# Editing a nanobody against an Hsp90 ATPase activator domain

The target is Activator of Hsp90 ATPase homologue 1/2-like C-terminal domain-containing protein, from a Bacteroidia bacterium.

Target sequence: MSTGFVISMKYVLYGSPKQVYEALTDSGAIEQWSNSKGTLEAKKEGDFNWFDGWASGTVVAVDKNKSLQFTWKASNWGKKTKESMVNIQLNDHAAGTEVILTHADLPNADEQKKHRNGWVDYVLDPLNDYFSFKMAAN

Starting nanobody, numbered sequentially along the chain: QVQLVESGGGLVQSGDSLRLSCTASGRISLAFDRGWYRQAPGKRRELVADIKPFSPINYADSVKGRFTISRDNTKDTVYLQMNSLKPEDTAVYYCNANSELLKENYWGKGTQVTVSS

Predicted starting complex, target first:
Amino acid sequence: MSTGFVISMKYVLYGSPKQVYEALTDSGAIEQWSNSKGTLEAKKEGDFNWFDGWASGTVVAVDKNKSLQFTWKASNWGKKTKESMVNIQLNDHAAGTEVILTHADLPNADEQKKHRNGWVDYVLDPLNDYFSFKMAAN
Amino acid sequence: QVQLVESGGGLVQSGDSLRLSCTASGRISLAFDRGWYRQAPGKRRELVADIKPFSPINYADSVKGRFTISRDNTKDTVYLQMNSLKPEDTAVYYCNANSELLKENYWGKGTQVTVSS
């Protein structure tokens, strides 16, 4: 019986699917939008590590410029807490990319609420600031 | 090595408001907890409010509903809005950035807040 807690959301980013995919997987870009060191190696079994290790895991699957699937464990979770699963789909949109984000197997309702807000505040809004700044510099 | 600098303290009357700022000399990772602490004369330093990564904001019971902690868009500056100040709020206020993960802990030198009757 599946009892995992799930986040599901859509969000429009002001970059193309290729630009969004690169921003999520290029460590230089990750450092710029997140203000932290990080990696997301775009290959099966690749390393995932954002926010200087606060979130970490393993890449499960990739489809270049279209989707990423990786595990996620927050550093404040106990060692016996199972890793959660993130799926990000990148669809074309008139304004850039429609991101479909699913974050499943969160350990409890508190973490579900925290991560729902955290995705917007720490990832999605910063990514749009990054795209707006990058467009202005060009 | 990051330096934290508080500003906005001062002498005010009971019922007044103050806004404290904590500015960092460099970028602070989102892995850090950010918070405000205070220490009155002869008392131990106590938590006032903090922001943890991805977590709800936490307040000391004595300041709930009166104080608001916030973080700017760059996430390098943290604020403490203090409304309905009372004489018992008189203390030196310190900002803090701490990460158990990164094993780094930074304190500001503090800013004095004095609330007269």
């Amino acid at each position: 019986m599946s009892t995992g807690f799930v986040i599901s959301m859509k969000y429009v980013l002001y970059g193309s699917p290729k630009q969004v995919y690169e921003a999520l997987t290029d460590s230089g870009a990750i450092e710029q939008w997140s203000n932290s060191k990080g990696t997301l190696e775009a290959k099966k079994e690749g390393d995932f590590n954002w926010f200087d290790g606060w979130a970490s895991g393993t890449v499960v699957a990739v489809d270049k410029n279209k989707s990423l699937q990786f595990t996620w464990k927050a550093s404040n979770w106990g060692k016996k807490t199972k890793e959660s699963m993130v799926n990000i789909q990148l669809n074309d949109h008139a304004a850039g990319t429609e991101v479909i984000l699913t974050h499943a197997d969160l350990p409890n309702a508190d973490e579900q609420k925290k991560h729902r807000n955290g995705w917007v505040d720490y990832v999605l809004d910063p990514l749009n600031d990054y795209f707006s700044f990058k467009m202005a510099a060009n | 090595q990051v330096q934290l600098v508080e500003s906005g303290g001062g002498l005010v009357q009971s019922g007044d408001s103050l806004r404290l700022s904590c500015t960092a000399s460099g970028r602070i990772s989102l892995a850090f907890d950010r918070g405000w602490y205070r220490q009155a004369p002869g008392k131990r330093r106590e938590l006032v409010a903090d922001i943890k990564p991805f977590s709800p904001i936490n307040y000391a019971d004595s300041v709930k509903g009166r104080f608001t902690i916030s973080r700017d868009n760059t996430k390098d500056t943290v604020y403490l809005q203090m409304n309905s100040l009372k004489p018992e709020d008189t203390a030196v206020y310190y900002c803090n950035a701490n990460s158990e993960l990164l094993k780094e802990n930074y304190w500001g030198k503090g800013t004095q807040v004095t609330v007269s009757s």

Every structure and every change in binding described here comes from computation, not experiment.

## Across the binding loops

Round 1. Is the R27Q/L101Y variant predicted to bind more strongly than the starting design?

Prediction: No, it appears to bind far more weakly. In the starting binder, R27 in CDR1 hydrogen-bonds to target N35 and rests against it, while L101 in CDR3 lies against target G53, W54 and S75. The variant has no reliable bound position, so we cannot tell whether the shorter, neutral glutamine or the bulkier tyrosine is responsible. The starting design remains the incumbent.

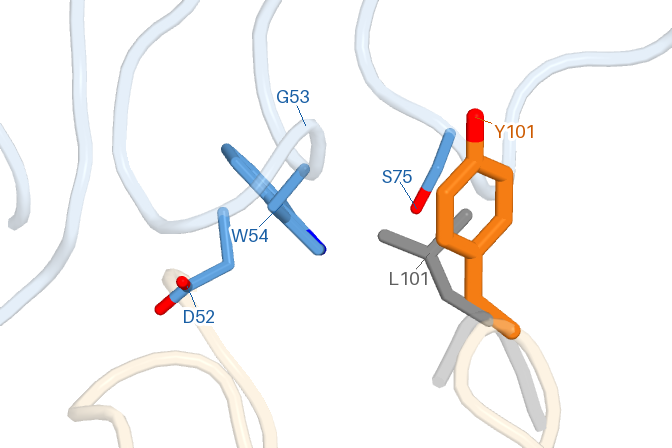
L101Y near target D52, G53, W54 and S75, with the variant laid onto the earlier pose; the old side chain is gray, the new one orange and the target's residues blue. These views use one predicted model apiece and draw its polar contacts as dashes; the text goes by what most predictions agree on, which may be fewer bonds.

Round 2. Suppose S29E/P56L is introduced. What happens to predicted binding?

Prediction: It probably weakens sharply. Binder S29 in CDR1 hydrogen-bonds to target D52, and P56 in CDR2 leans on target K114. Again, the variant cannot be placed with confidence. Glutamate could repel D52, and losing proline could loosen CDR2, but the pair cannot separate these possibilities. Both edits are dropped.

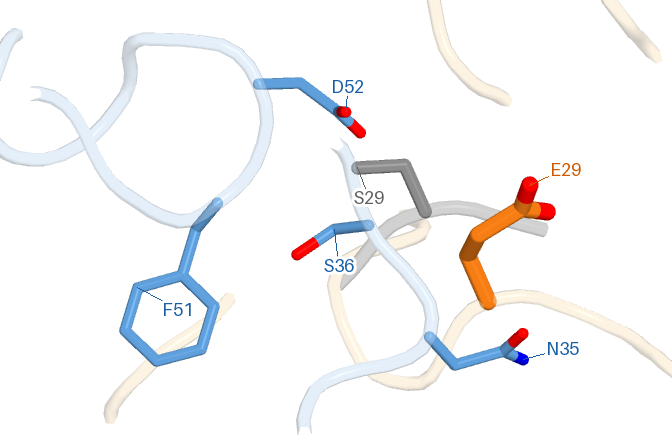
S29E beside target N35, S36, F51 and D52.

Round 3. If the incumbent acquires P56Y/L101N, which way does modelled binding move?

Prediction: Upward, most likely. Where proline touches only target K114, the tyrosine also reaches target W54, N76 and E111, hydrogen-bonding to E111. Binder N101 exchanges leucine's packing for a hydrogen bond to the backbone of target D52. CDR1 also rearranges its hydrogen bonds around target N35. Either edit could supply the gain, and both enter the new incumbent.

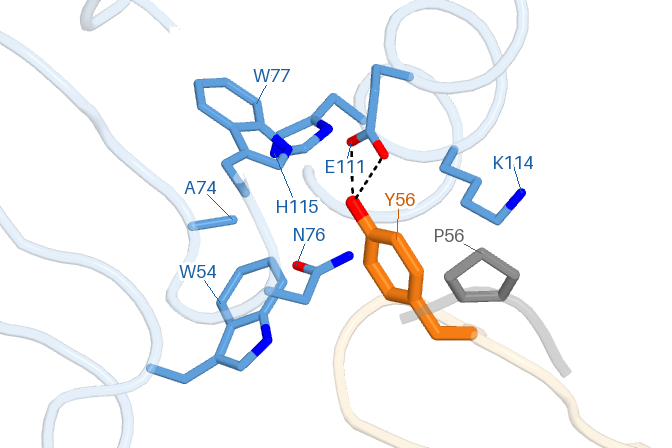
P56Y among target W54, N76, E111 and K114, with the old binder laid onto the new pose.

## CDR1 and its partners in CDR2

Round 4. Does D33A damage predicted binding?

Prediction: It doesn't; binding is about the same. Although binder position 33 belongs to CDR1, neither aspartate nor alanine makes a lasting contact with the target. Removing this charge seems to matter little, and the incumbent keeps D33.

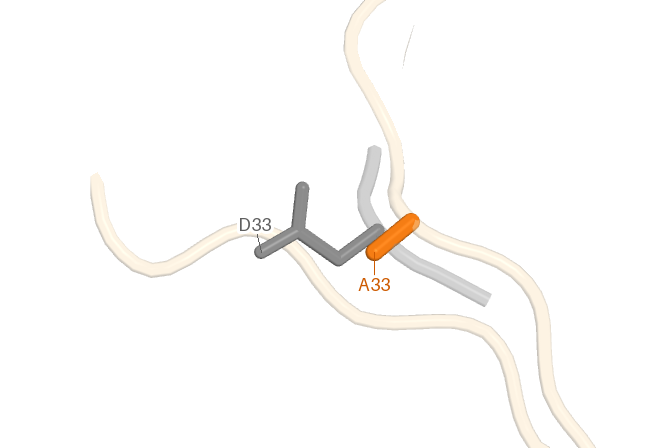
D33A, with no target residue close enough to be drawn.

Round 5. Is the R27Y variant expected to bind more strongly?

Prediction: No, it appears much weaker. In the incumbent, R27 hydrogen-bonds to the backbone of target Q32 and W33, and both bonds to and lies along target N35. Tyrosine only grazes N35. Arginine's flexible reach and hydrogen-bond donors probably suit this polar surface in a way that a rigid ring does not. R27 stays.

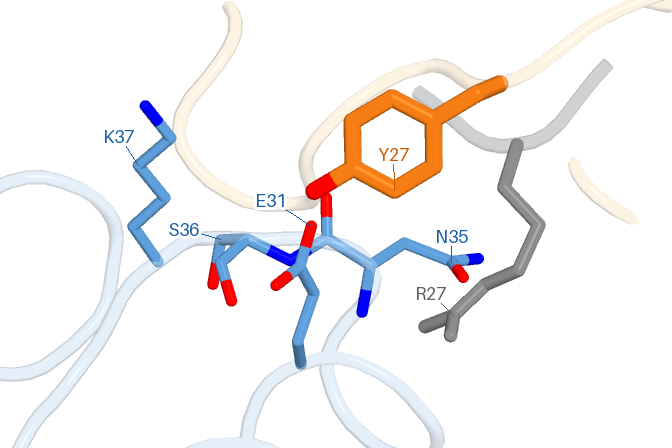
R27Y near target E31, N35, S36 and K37, with the old binder laid onto the new pose.

Round 6. Suppose we make L30A/S55D. What becomes of predicted binding?

Prediction: It likely improves. Binder L30 packs against target S34, F51, Y122 and P126. The smaller alanine settles against target N35 instead, and its backbone hydrogen bond moves from S34 to N35. The side chain of binder R27 also regains a bond to N35.

In CDR2, S55 only brushes target K114 and Y122, whereas D55 rests on Y122 and hydrogen-bonds to it, despite sitting near the like charge of target D121. A better-seated CDR1, the new bond to Y122, or both may outweigh the lost hydrophobic packing. The pair is carried forward.

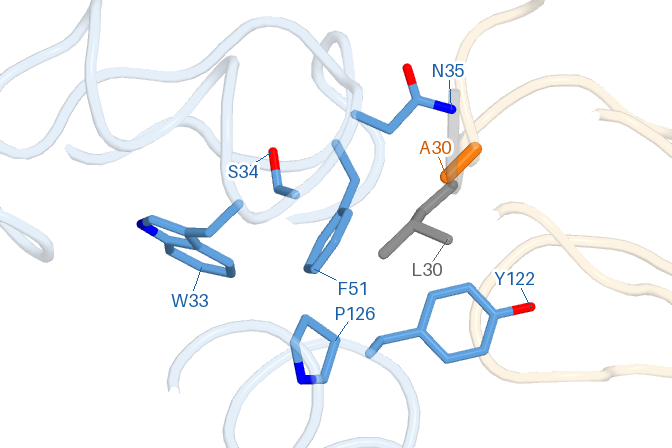
L30A beside target S34, N35, F51, Y122 and P126.

Round 7. With Y56D added to the incumbent, in which direction does computed binding go?

Prediction: Most likely up. The binder gives up tyrosine's contacts with target W54, N76 and E111, but the aspartate stays against target K114 and forms a salt bridge with it. Binder S29 also picks up a contact with target S36. This single edit suggests that pairing with the lysine's charge is worth more here than covering a broad surface. D56 joins the incumbent.

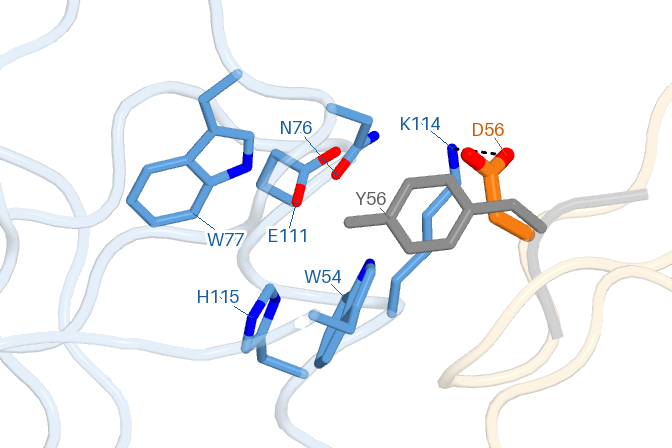
Y56D near target W54, N76, E111 and K114.

Round 8. Does A30L/D55S harm modelled binding?

Prediction: It does; binding suffers. These edits undo round 6 while keeping D56. Leucine returns to target S34, F51 and Y122, and binder R27 loses its hydrogen bond to target N35. Serine trades the bond to target Y122 for one to D121 and touches N117. Relieving the like-charge contact is evidently not enough to compensate. The incumbent keeps A30 and D55, though we still cannot divide the credit between them.

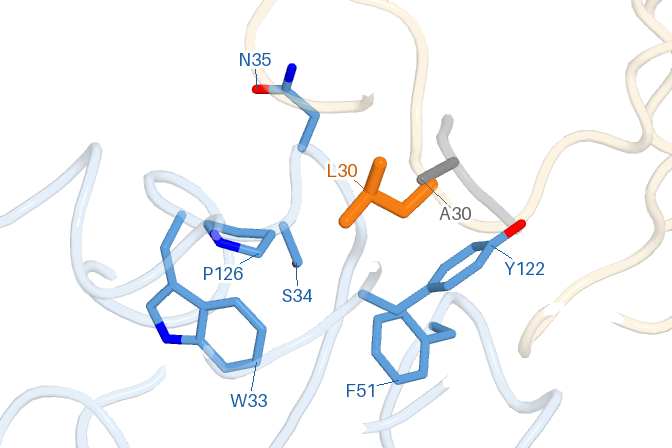
A30L beside target S34, N35, F51 and Y122.

## The aromatic pocket and its surroundings

Round 9. Is S29V/F54W predicted to strengthen binding?

Prediction: No, binding appears far weaker. Binder F54 in CDR2 sits in a pocket formed by target F51, W54, W72, H115, G118 and Y122. Tryptophan keeps those neighbours and adds target W119, but binder D55 loses its bond to Y122. In CDR1, valine lacks the hydroxyl of S29, and the hydrogen bonds to target D52 and the N35 backbone disappear, as does R27's bond to N35. Lost polar contacts, a crowded pocket, or both could explain the drop. Neither edit is kept.

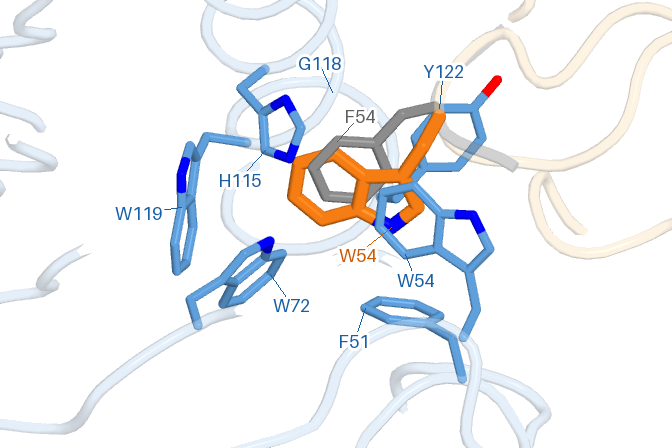
Binder F54W among target F51, W54, W72, H115, G118, W119 and Y122.

Round 10. Suppose I28P/P53N goes into the binder. What is expected of its binding?

Prediction: It probably falls steeply. Binder position 28 keeps its backbone hydrogen bond to target N35, and position 53 still rests on target W54. Only the contact between binder S29 and target S36 is lost, so the contacts do not explain a drop this large. Adding proline to one loop and removing it from another may change the shapes they prefer. The incumbent stands.

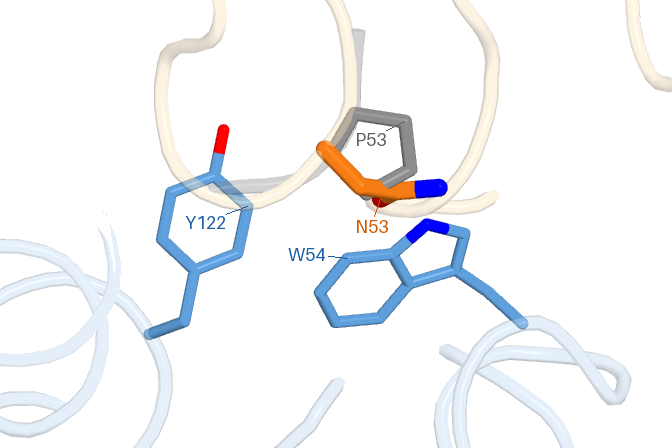
P53N near target W54 and Y122.

Round 11. If the incumbent takes on F54L, where does predicted binding go?

Prediction: Most likely a long way down. Leucine touches target W54, K114, H115 and Y122 but misses F51, W72 and G118, which phenylalanine reaches. Binder I28 and A30 also lose their backbone bonds to target N35. Because this edit comes alone, it suggests that hydrophobicity is not sufficient: the pocket seems to need the size and flat face of the ring. F54 is retained.

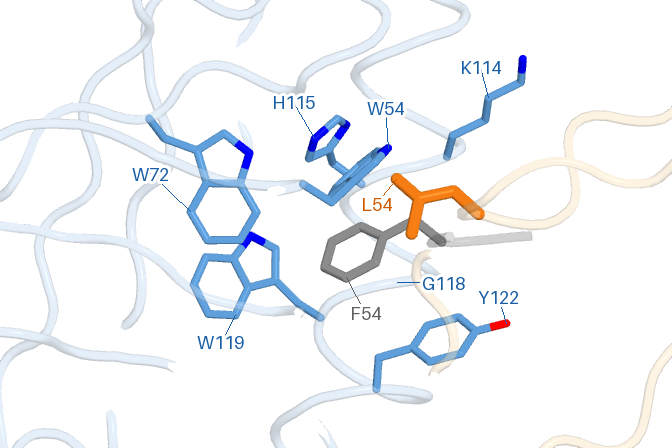
F54L among target W54, W72, K114, H115, G118 and Y122.

Round 12. Is D55Y damaging to computed binding?

Prediction: It is; binding declines. Tyrosine spreads across target K114, N117, G118, D121 and Y122, hydrogen-bonding to D121 in place of Y122. Next door, however, binder D56 loses its salt bridge with K114. The ring may gain its contacts at the expense of that more useful charge pair. The incumbent keeps D55.

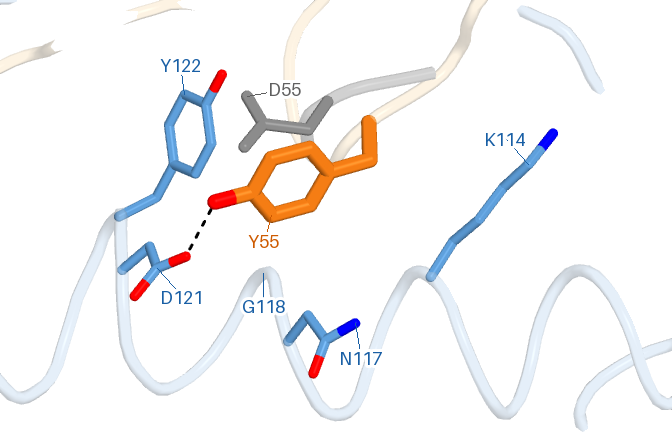
D55Y beside target K114, N117, G118, D121 and Y122.

Round 13. Is the I28T/F54S variant predicted to hold the target more tightly?

Prediction: No, it appears to bind far more weakly. No dependable complex emerges. In the incumbent, I28 bonds to target N35 through its backbone, which threonine could in principle also do, whereas serine cannot fill the space F54 occupies. Round 11 makes the emptied pocket the likelier cause, although I28T is not tested alone. Both edits are discarded.

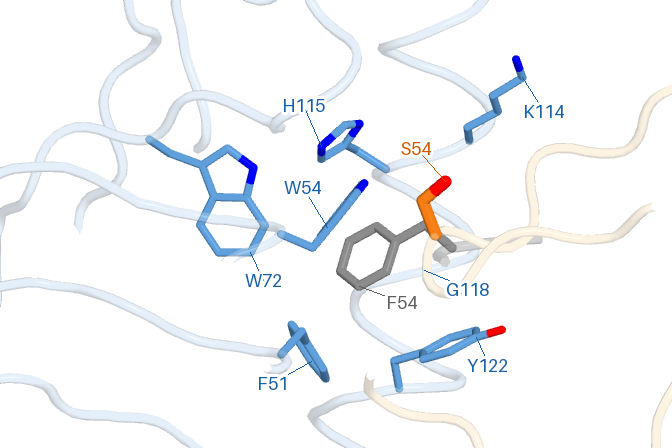
F54S among target F51, W54, W72, H115 and Y122, with the variant laid onto the earlier pose.

## Around target N35

Round 14. Suppose I28V is introduced. How does modelled binding respond?

Prediction: Probably with little change at all. Valine preserves the backbone hydrogen bond to target N35. Both side chains are branched and hydrophobic, and the contact runs through the main chain, which plausibly explains why the trim is tolerated. The incumbent keeps I28.

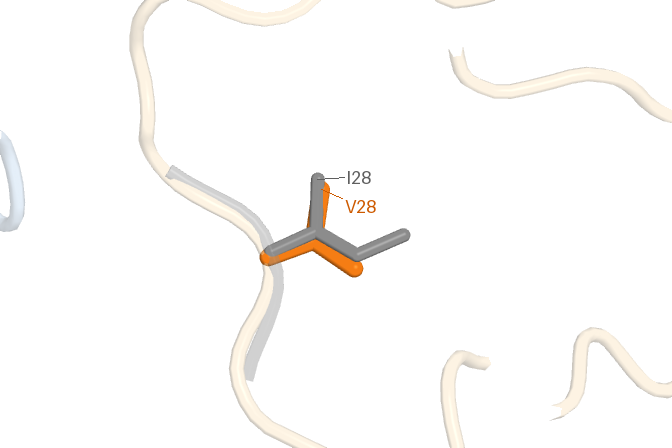
I28V, with no target residue near enough to be shown.

Round 15. Should the incumbent acquire R27N/F54S, which way does predicted binding shift?

Prediction: Sharply downward, most likely. The variant finds no convincing position on the target. Asparagine is shorter than the arginine that bonds to target N35, and serine again removes the binder's ring from the aromatic pocket. Since F54S may account for the loss by itself, we learn little about R27N. The incumbent is unchanged.

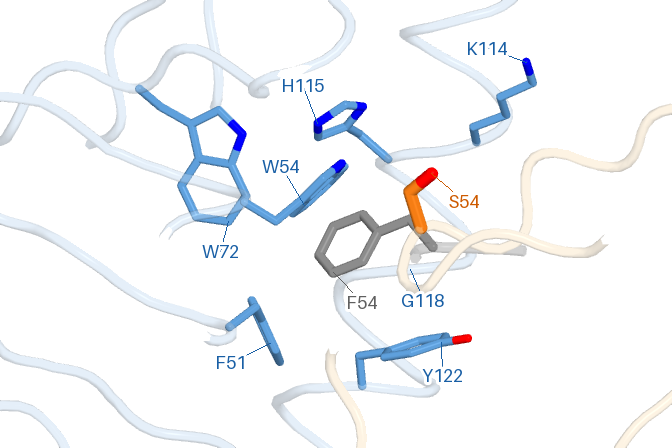
F54S near target F51, W54, W72, G118 and Y122, with the variant laid onto the earlier pose.

Round 16. Does R27I/L102I impair predicted binding?

Prediction: It does; binding is weaker. Isoleucine at binder position 27 has no side-chain donor and makes only glancing contact with target N35. In CDR3, L102 rests against target D52, but I102 scarcely reaches it. The loss fits the preference for arginine in round 5, though either edit may contribute. Neither is adopted.

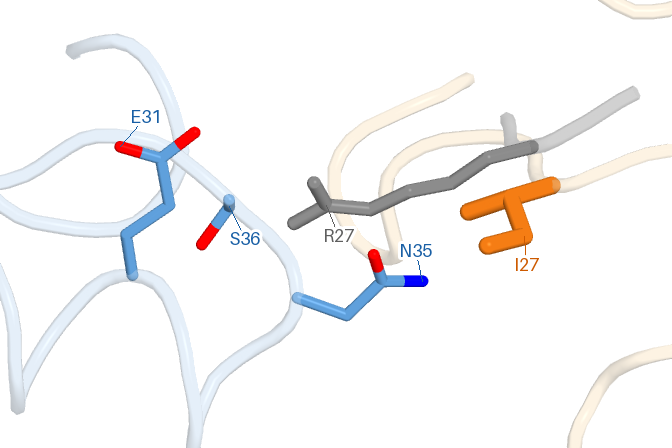
R27I near target E31, N35 and S36.

## The whole interface

The best design is the incumbent from round 7, which differs from the start by L30A/S55D/P56D/L101N. It is predicted to bind far better than the starting nanobody, and its interface is modelled with confidence.

Final sequence: QVQLVESGGGLVQSGDSLRLSCTASGRISAAFDRGWYRQAPGKRRELVADIKPFDDINYADSVKGRFTISRDNTKDTVYLQMNSLKPEDTAVYYCNANSENLKENYWGKGTQVTVSS

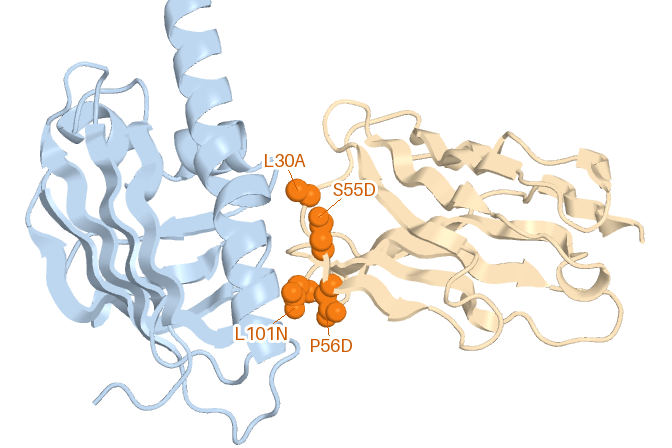
The whole final complex, with the target pale blue, the binder pale orange and the side chains that differ from the start as orange spheres.

What does this target want from a binder? The predictions favor phenylalanine at binder position 54, filling the pocket of target F51, W54, W72, H115, G118 and Y122, with binder P53 alongside on target W54. They favor aspartate at binder position 56 to pair with target K114, and aspartate at 55 to bond with target Y122, which framework R71 also hydrogen-bonds.

In CDR1, they favor a loop seated closely on target N35: arginine at 27, backbone bonds from 28 and 30, and serine at 29 reaching target D52. Alanine at 30 is supported only together with D55. Binder A31 rests on target F51 and D52, and L102 on D52, while N101 is carried along without separate evidence of benefit. Valine at 28 and alanine at 33 appear tolerated.

The predictions argue against shrinking the ring at binder position 54, or placing tyrosine at 27 or 55. Replacing S29 or moving prolines also fares badly, though only in paired edits. Throughout, a well-placed hydrogen bond or charge pair tends to be favored over a bulkier side chain that simply touches more of the target.